The target is a STAS domain-containing protein from the bacterial family Chromatiaceae. The binding site spans several helices and nearby loops, with both nonpolar and charged side chains.

Target sequence: MPLTTSFIPSEDRLDLSFHGNLDLTITDEVCRVFAAIPANLQTCIMDLTSLDRVFDSGLALLWMLNERLQHIGARVVVLSDHPEILRRIPRIMSNVLSVVPQDSALTARTG

The starting design is a helical minibinder of 72 residues: PSPAAQAAEDARSLARIKRYAKILRKIFKLLRKIAKLPPGSGEALRKKRRIRRLKRKLRRLDEVGEADAAAM

Predicted starting complex, target first:
């Protein structure tokens, strides 16, 4: 599936992992996540590191998710090394922390 | 691009994203209503057709944006 979800109850954390194209094809799945977000969620991780392409319509889906998450007071983190995402996310979505993920293989390289 | 040109492009993109969000919000309302309906009911099928029309409108907005960019 192009969107997988994992809920970590011990941390009240929702992990969303996006694969392939971030576009309208995932609208139904994003809506299900949107409807299932617990009111007491503390953190949402949006993992965009496995995306191939990002479309404006897909960014609109993320924007809507973020509006919901900010409304309930959850902290939102976006994981990406995509330059356009890292540059544009702060200008589109309020109060989101954009983080370049650490690669265990890169960390394991001595340097 | 210059800072002014980048700001103009960002404003256009944000306006486009807001237009998508208006339509997506309608789709989300319909999907939430469908979730409360028996699967395959006539009402659910009618709402699914409305969603398909709205998704086509979203794709048309993408095509217009691409045509404008190609005309640059």
């Amino acid at each position: 599936m192009p969107l997988t979800t994992s809920f970590i109850p011990s941390e009240d954390r929702l992990d969303l992992s996006f694969h392939g194209n971030l576009d309208l094809t995932i609208t139904d799945e994003v809506c299900r996540v949107f409807a299932a977000i617990p009111a007491n969620l503390q953190t949402c991780i949006m993992d965009l590191t496995s995306l191939d392409r990002v479309f404006d319509s897909g960014l609109a889906l993320l924007w809507m998710l973020n509006e919901r998450l900010q409304h309930i007071g959850a902290r939102v983190v976006v994981l990406s090394d995509h330059p356009e995402i890292l540059r544009r996310i702060p200008r589109i979505m309020s109060n989101v922390l954009s983080v370049v993920p650490q690669d265990s293989a890169l960390t394991a390289r001595t340097g | 691009p210059s800072p002014a040109a980048q700001a103009a492009e960002d404003a256009r993109s944000l306006a486009r994203i807001k237009r998508y969000a208006k339509i997506l919000r309608k789709i989300f309302k319909l999907l939430r209503k469908i979730a409360k309906l028996p699967p395959g009911s006539g009402e659910a099928l009618r709402k699914k057709r409305r969603i398909r029309r709205l998704k086509r409108k979203l794709r048309r907005l993408d095509e217009v944006g691409e045509a404008d960019a190609a005309a640059m």

All structures and outcomes here come from computation, and none has been measured in the laboratory. Each variant makes one edit to the incumbent, the best binder so far.

## Variant 1: Leu24→Ile

Q: Binder Leu24, in helix 1, rests against target Ala60, Leu61 and Met64. What is the predicted binding outcome of Leu24→Ile?

A: No meaningful shift. Isoleucine keeps target Leu61 and Met64 but loses Ala60. A similar nonpolar side chain apparently serves equally well.

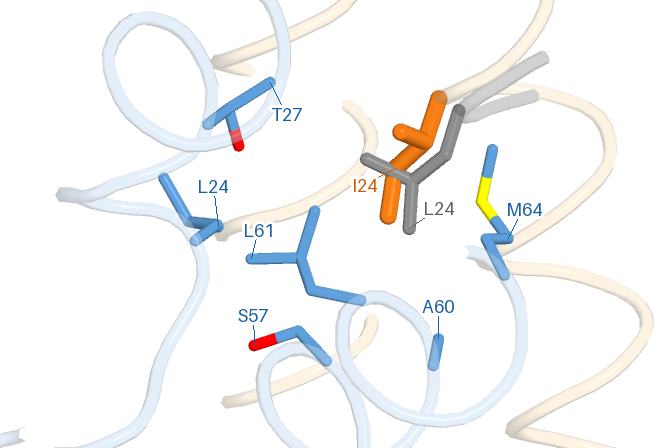
Leu24→Ile, with the old side chain gray, the new one orange and target residues, including Ala60, Leu61 and Met64, blue. In every panel, a dashed line is a polar contact in that particular model; some don't hold up in repeat predictions, and the text doesn't count them.

## Variant 2: Leu58→Gly

Q: Binder Leu58, in helix 2, touches the target's Leu24. Is Leu58→Gly predicted to be affinity-enhancing, affinity-reducing or neutral?

A: Neutral. Glycine hardly reaches that residue, but the binder's own Leu24 picks up target Leu24 and Thr27, which may compensate.

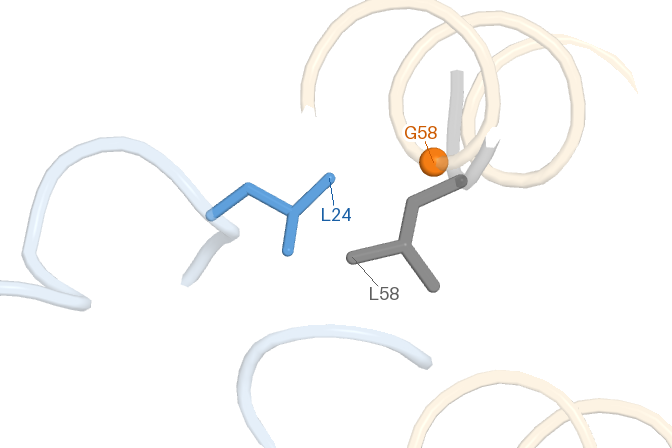
Leu58→Gly beside target Leu24.

## Variant 3: Leu24→Gly

Q: Binder Leu24 contacts target Ala60, Leu61 and Met64. Would Leu24→Gly outcompete the incumbent?

A: No, it is predicted to lose. Glycine only grazes target Met64, and binder Phe28 loses target Leu61, although binder Asp62 gains target Ser57. Removing the side chain entirely may both thin the packing and loosen the helix.

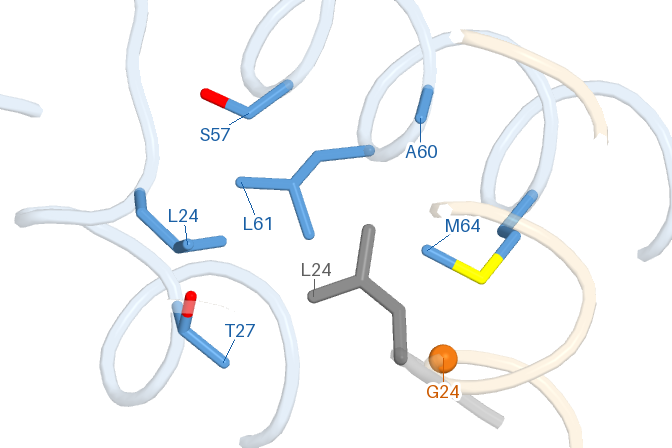
Leu24→Gly near target Ala60, Leu61 and Met64.

## Variant 4: Ala21→Ile

Q: Binder Ala21, in helix 1, lies against target Trp63 and Met64. Which is predicted to bind more strongly, Ala21→Ile or the incumbent?

A: The variant appears stronger. Isoleucine keeps those partners and adds target Ala60, probably filling nonpolar space that alanine leaves empty. The edit is carried forward.

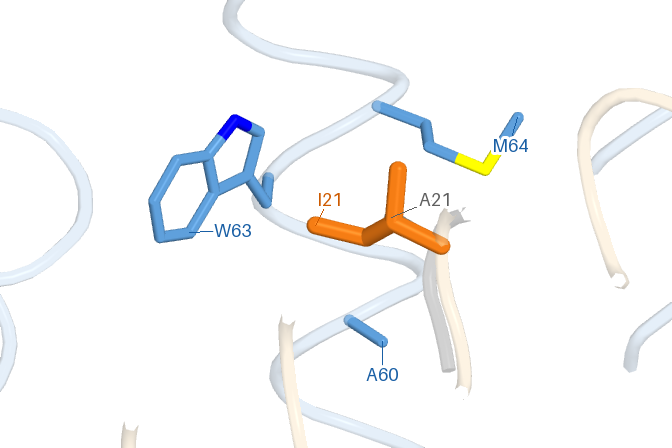
Ala21→Ile with target Ala60, Trp63 and Met64.

## Variant 5: Arg59→Lys

Q: Binder Arg59, in helix 2, has no consistent partner on the target. What is the computed effect of Arg59→Lys on binding?

A: No meaningful shift. Lysine preserves the positive charge and just brushes target Leu24. Elsewhere, binder Asp10 loses its salt bridge to target Arg91 without evident cost.

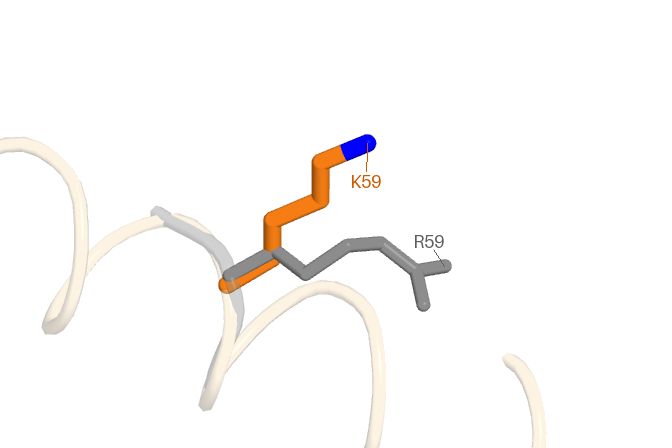
Arg59→Lys, with no target residue near enough to draw.

## Variant 6: Met72→Asp

Q: Binder Met72, in the terminal loop, touches target Val54 and His82. How should Met72→Asp be classified for predicted affinity?

A: Neutral. Aspartate finds no lasting partner, and binder Asp68 no longer sits near the like-charged target Asp56. Reduced repulsion may offset the lost packing.

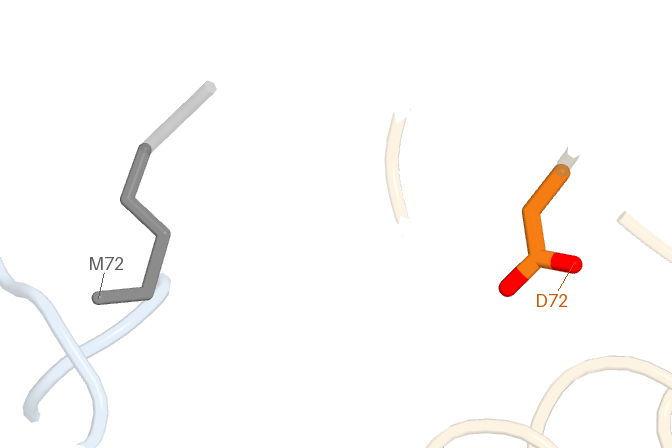
Met72→Asp, with the old binder overlaid on the new pose and no target residue close enough to show.

## Variant 7: Glu9→Tyr

Q: Binder Glu9, in helix 1, makes no stable contact with the target. Would Glu9→Tyr outcompete the incumbent?

A: Yes, the prediction suggests it would. Tyrosine only skims target Arg88, which hardly explains the gain. The effect may be indirect: binder Phe28, Leu31 and Asp62 gain target Thr27, Asp28 and Phe55, respectively. Binder Asp68 parts from the like-charged target Asp56, while binder Leu58 loses target Leu24. Tyr9 joins Ile21 in the incumbent.

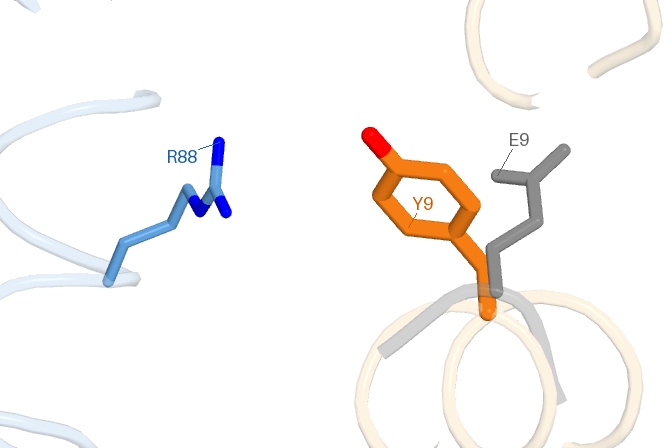
Glu9→Tyr beside target Arg88.

## Variant 8: Ser13→Glu

Q: Binder Ser13, in helix 1, hydrogen-bonds to target Asp56 and Arg88. Which has the stronger modelled binding, Ser13→Glu or the incumbent?

A: Neither; they look equivalent. Glutamate forms a salt bridge with target Arg88 but brings negative charge near target Asp56, which also loses contact with binder Ile17. Attraction and repulsion plausibly cancel.

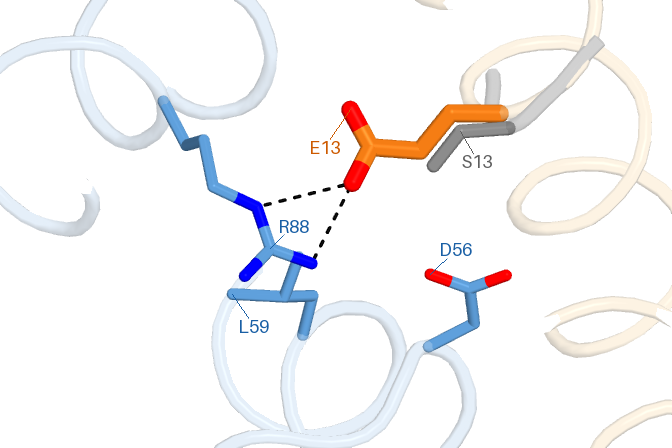
Ser13→Glu with target Asp56, Leu59 and Arg88.

## Variant 9: Leu24→Met

Q: Binder Leu24 now touches target Thr27, Ala60, Leu61 and Met64. What binding outcome is predicted for Leu24→Met?

A: No real change. Methionine keeps target Leu61 and Met64 and trades Thr27 and Ala60 for Ser57. The position seems to accept various nonpolar shapes.

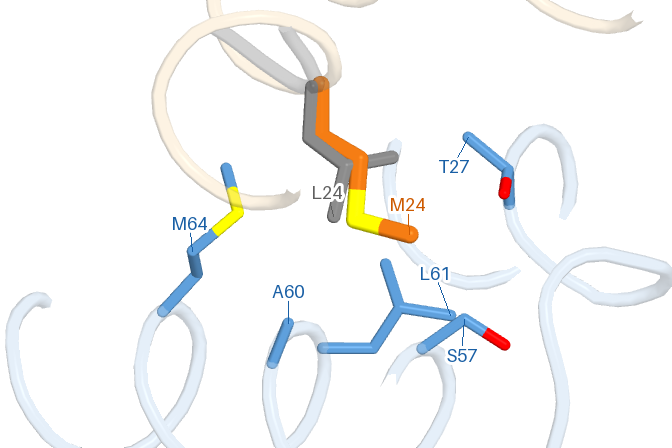
Leu24→Met near target Ser57, Leu61 and Met64.

## Variant 10: Phe28→Thr

Q: Binder Phe28, in helix 1, sits among target Thr27, Val30, Cys31, Phe34, Leu61 and Met64. Is Phe28→Thr expected to enhance affinity, reduce it or be neutral?

A: Affinity-reducing. Threonine holds no steady contact, and binder Leu31 loses target Asp28. A small polar side chain probably cannot fill this largely hydrophobic pocket.

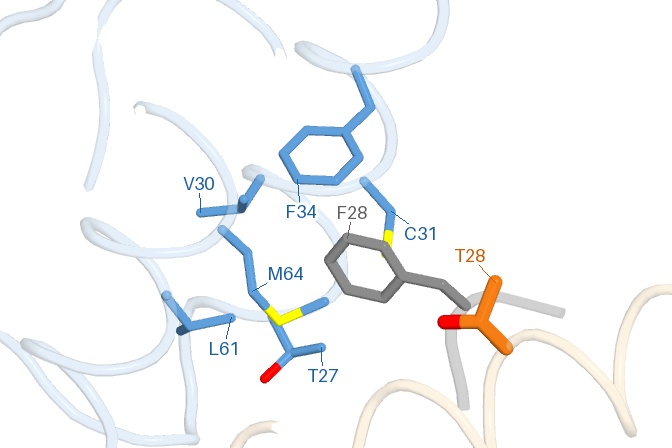
Phe28→Thr with target Val30, Cys31, Phe34, Leu61 and Met64.

## Variant 11: Arg25→Trp

Q: Binder Arg25, in helix 1, forms a salt bridge with target Glu67. Would Arg25→Trp outcompete the incumbent?

A: Plausibly not; they are predicted to be evenly matched. Tryptophan gives up the bridge and leans on target Phe34 and Met64, apparently an even trade of charge pairing for nonpolar contact.

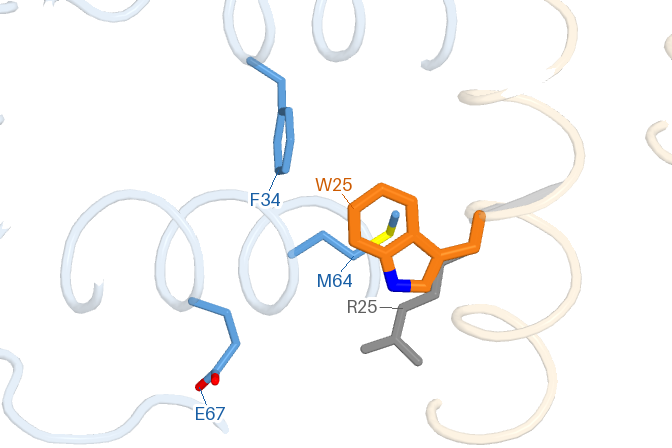
Arg25→Trp with target Phe34, Met64 and Glu67.

## Variant 12: Leu14→Met

Q: Binder Leu14, in helix 1, rests on target Trp63. How does Leu14→Met rank against the incumbent in predicted binding?

A: They look equivalent. The longer methionine also reaches target Arg91 and Ile92, but binder Lys18 loses target Trp63, perhaps cancelling any benefit.

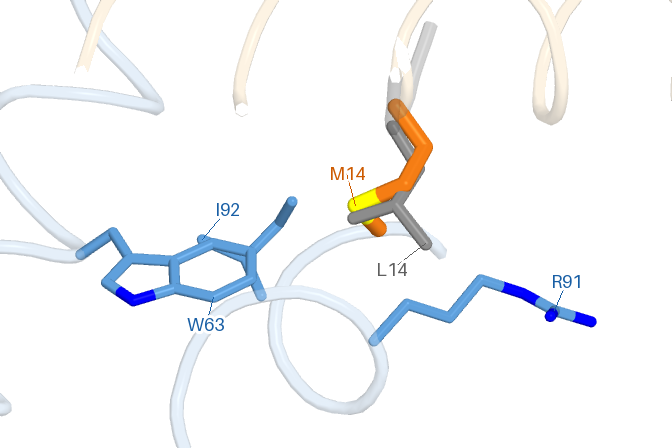
Leu14→Met with target Trp63, Arg91 and Ile92.

## Variant 13: Phe28→Trp

Q: Binder Phe28 contacts target Thr27, Val30, Cys31, Phe34, Leu61 and Met64. What is the modelled binding outcome of Phe28→Trp?

A: A reduction. Tryptophan retains only target Cys31, Phe34 and Met64. Binder Leu24 also loses target Ala60, and binder Leu31 loses target Asp28 and Cys31. The larger ring probably seats poorly and displaces its neighbours. Together with the threonine result, this suggests a pocket selective for size and shape.

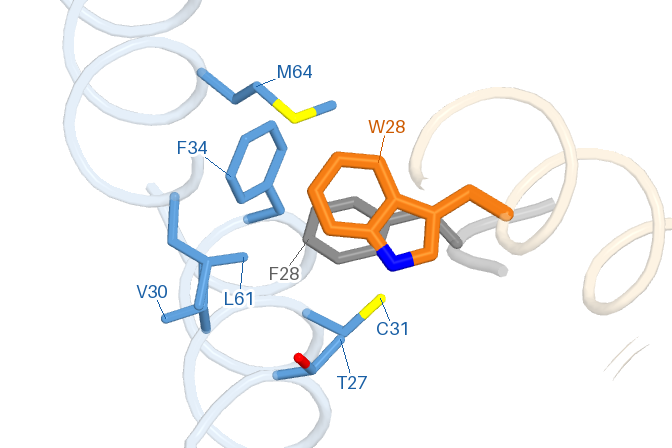
Phe28→Trp with target Val30, Cys31, Phe34, Leu61 and Met64.

## Variant 14: Leu24→Ser

Q: Binder Leu24 lies against target Thr27, Ala60, Leu61 and Met64. In computed affinity, is Leu24→Ser enhancing, reducing or neutral?

A: Neutral. Serine keeps only target Met64, while binder Leu58 regains target Leu24. Nonpolar bulk therefore seems dispensable here. Glycine's penalty may instead reflect backbone flexibility, though it comes from an earlier incumbent.

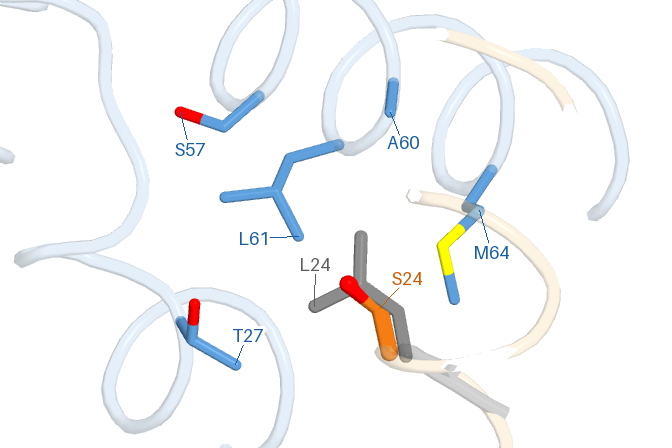
Leu24→Ser near target Thr27, Ala60, Leu61 and Met64.

## Variant 15: Gln6→Trp

Q: Binder Gln6, early in helix 1, touches target Arg87. Would Gln6→Trp outcompete the incumbent?

A: Probably not; the prediction puts them level. Tryptophan makes only glancing contact with target Glu84 and Arg87, so its large ring likely buries little surface.

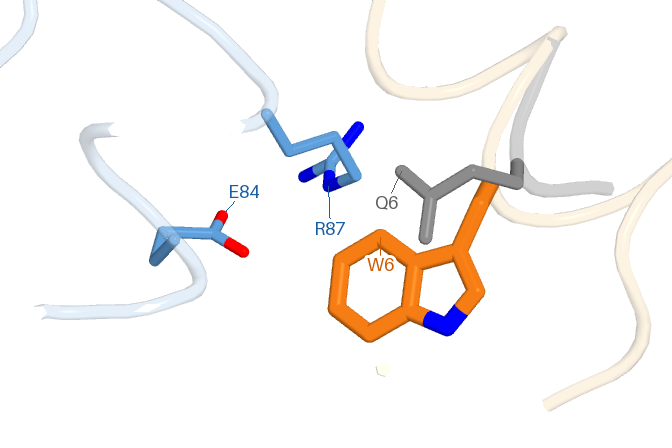
Gln6→Trp beside target Glu84 and Arg87.

## Variant 16: Lys18→Val

Q: Binder Lys18, in helix 1, lies along target Trp63. Which is expected to bind more tightly, Lys18→Val or the incumbent?

A: Neither; they rank about the same. The shorter valine scarcely reaches target Trp63, suggesting that lysine's contact contributes little.

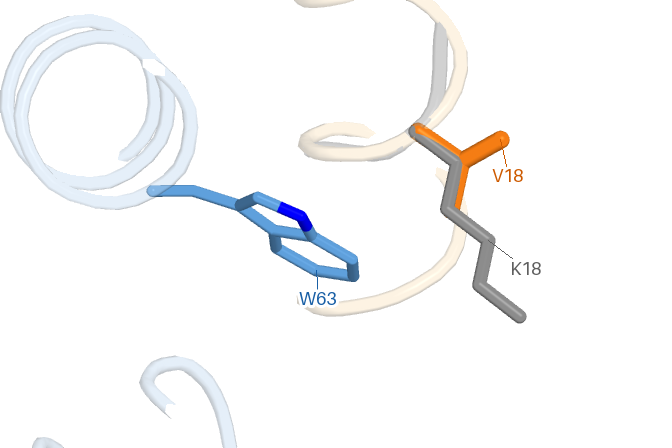
Lys18→Val beside target Trp63.

## Variant 17: Leu31→Tyr

Q: Binder Leu31, in helix 1, meets target Asp28 and Cys31. What does Leu31→Tyr do to predicted binding?

A: It brings no meaningful shift. Tyrosine keeps those contacts and hydrogen-bonds to target Asp28, while binder Asp62 gains target Leu24. However, binder Phe28 loses target Thr27 and Leu61, which may offset the gains.

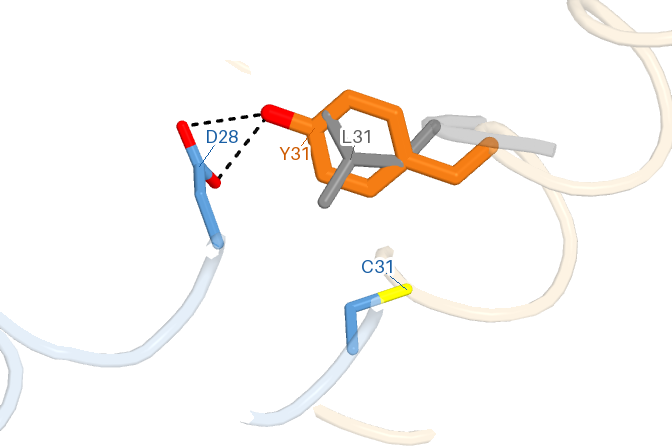
Leu31→Tyr with target Asp28 and Cys31.

## Variant 18: Tyr20→Gln

Q: Binder Tyr20, in helix 1, sits against target Asp56, Ser57 and Ala60. Is Tyr20→Gln predicted to be affinity-enhancing, affinity-reducing or neutral?

A: Affinity-enhancing. Glutamine loses target Ala60 but keeps Asp56 and Ser57, adding a hydrogen bond to the Ser57 backbone. In helix 2, binder Lys55 and Leu58 gain target Leu24, and binder Asp62 gains target Ser57. The slimmer amide may suit this polar spot and let helix 2 settle closer. The edit is carried forward.

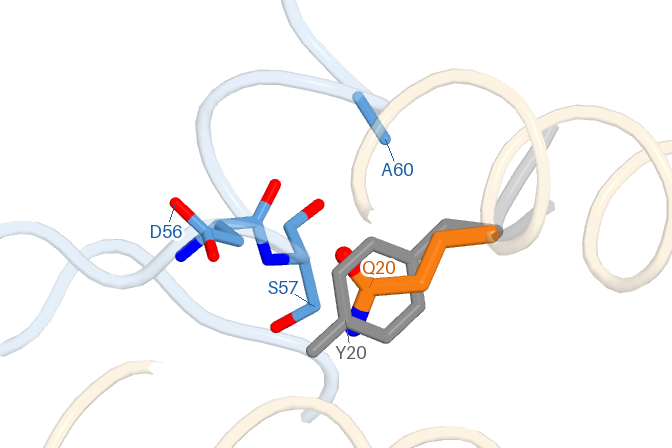
Tyr20→Gln with target Asp56, Ser57 and Ala60.

## Variant 19: Asp10→Tyr

Q: Binder Asp10, in helix 1, forms salt bridges with target Arg87 and Arg91. Would Asp10→Tyr outcompete the incumbent?

A: Plausibly not; as modelled, they look evenly matched. Tyrosine lies against target Arg87, Arg88 and Arg91, while binder Gln6 loses target Arg87. Aromatic rings pair well with arginine, which may make up for the lost bridges.

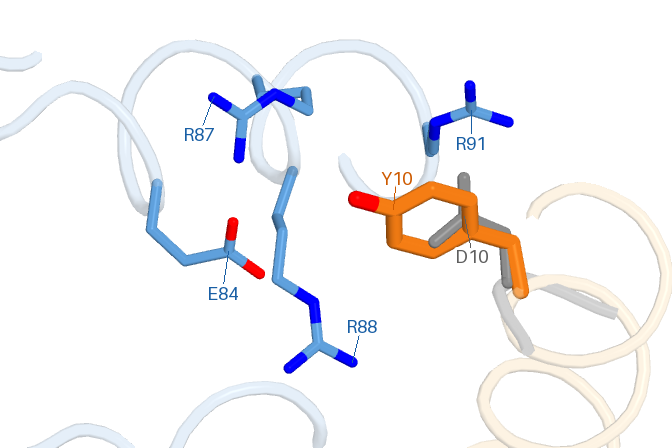
Asp10→Tyr with target Glu84, Arg87, Arg88 and Arg91.

## The final design

The best design overall combines Glu9→Tyr, Tyr20→Gln and Ala21→Ile. It ranks far above the start in predicted binding, and its interface is modelled with confidence.

Final sequence: PSPAAQAAYDARSLARIKRQIKILRKIFKLLRKIAKLPPGSGEALRKKRRIRRLKRKLRRLDEVGEADAAAM

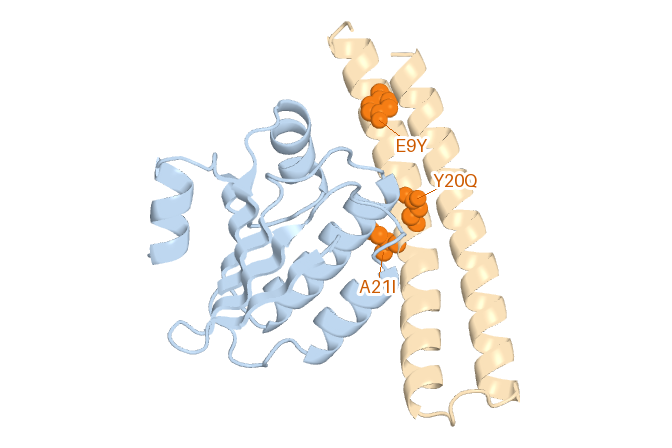
The final complex, with the target pale blue, the binder pale orange and side chains that differ from the start as orange spheres.

## What this target wants

The predictions favor a helix that presents well-fitted nonpolar side chains to the surface around target Met64. Binder position 28 does best with phenylalanine among the residues tried, in the pocket lined by target Val30, Cys31, Phe34 and Leu61. Binder position 21 prefers isoleucine to alanine against target Ala60, Trp63 and Met64.

Beside this core, they favor glutamine over tyrosine at binder position 20, where it bonds to the backbone of target Ser57 while helix 2 meets target Leu24, Phe55 and Ser57. Tyrosine is favored over glutamate at binder position 9, for unclear reasons.

Around the edge, binder Asp10 pairs with target Arg87 and Arg91, and binder Arg16, Arg25, Lys55 and Glu66 pair with target Asp56, Glu67, Asp28 and Arg53, respectively. Aromatic packing can stand in for the bridges at binder position 10 or 25; the other bridging positions are untested.

Binder position 24 accepts leucine, isoleucine, methionine and even serine. The predictions argue against glycine there, and against either shrinking binder Phe28 to threonine or enlarging it to tryptophan.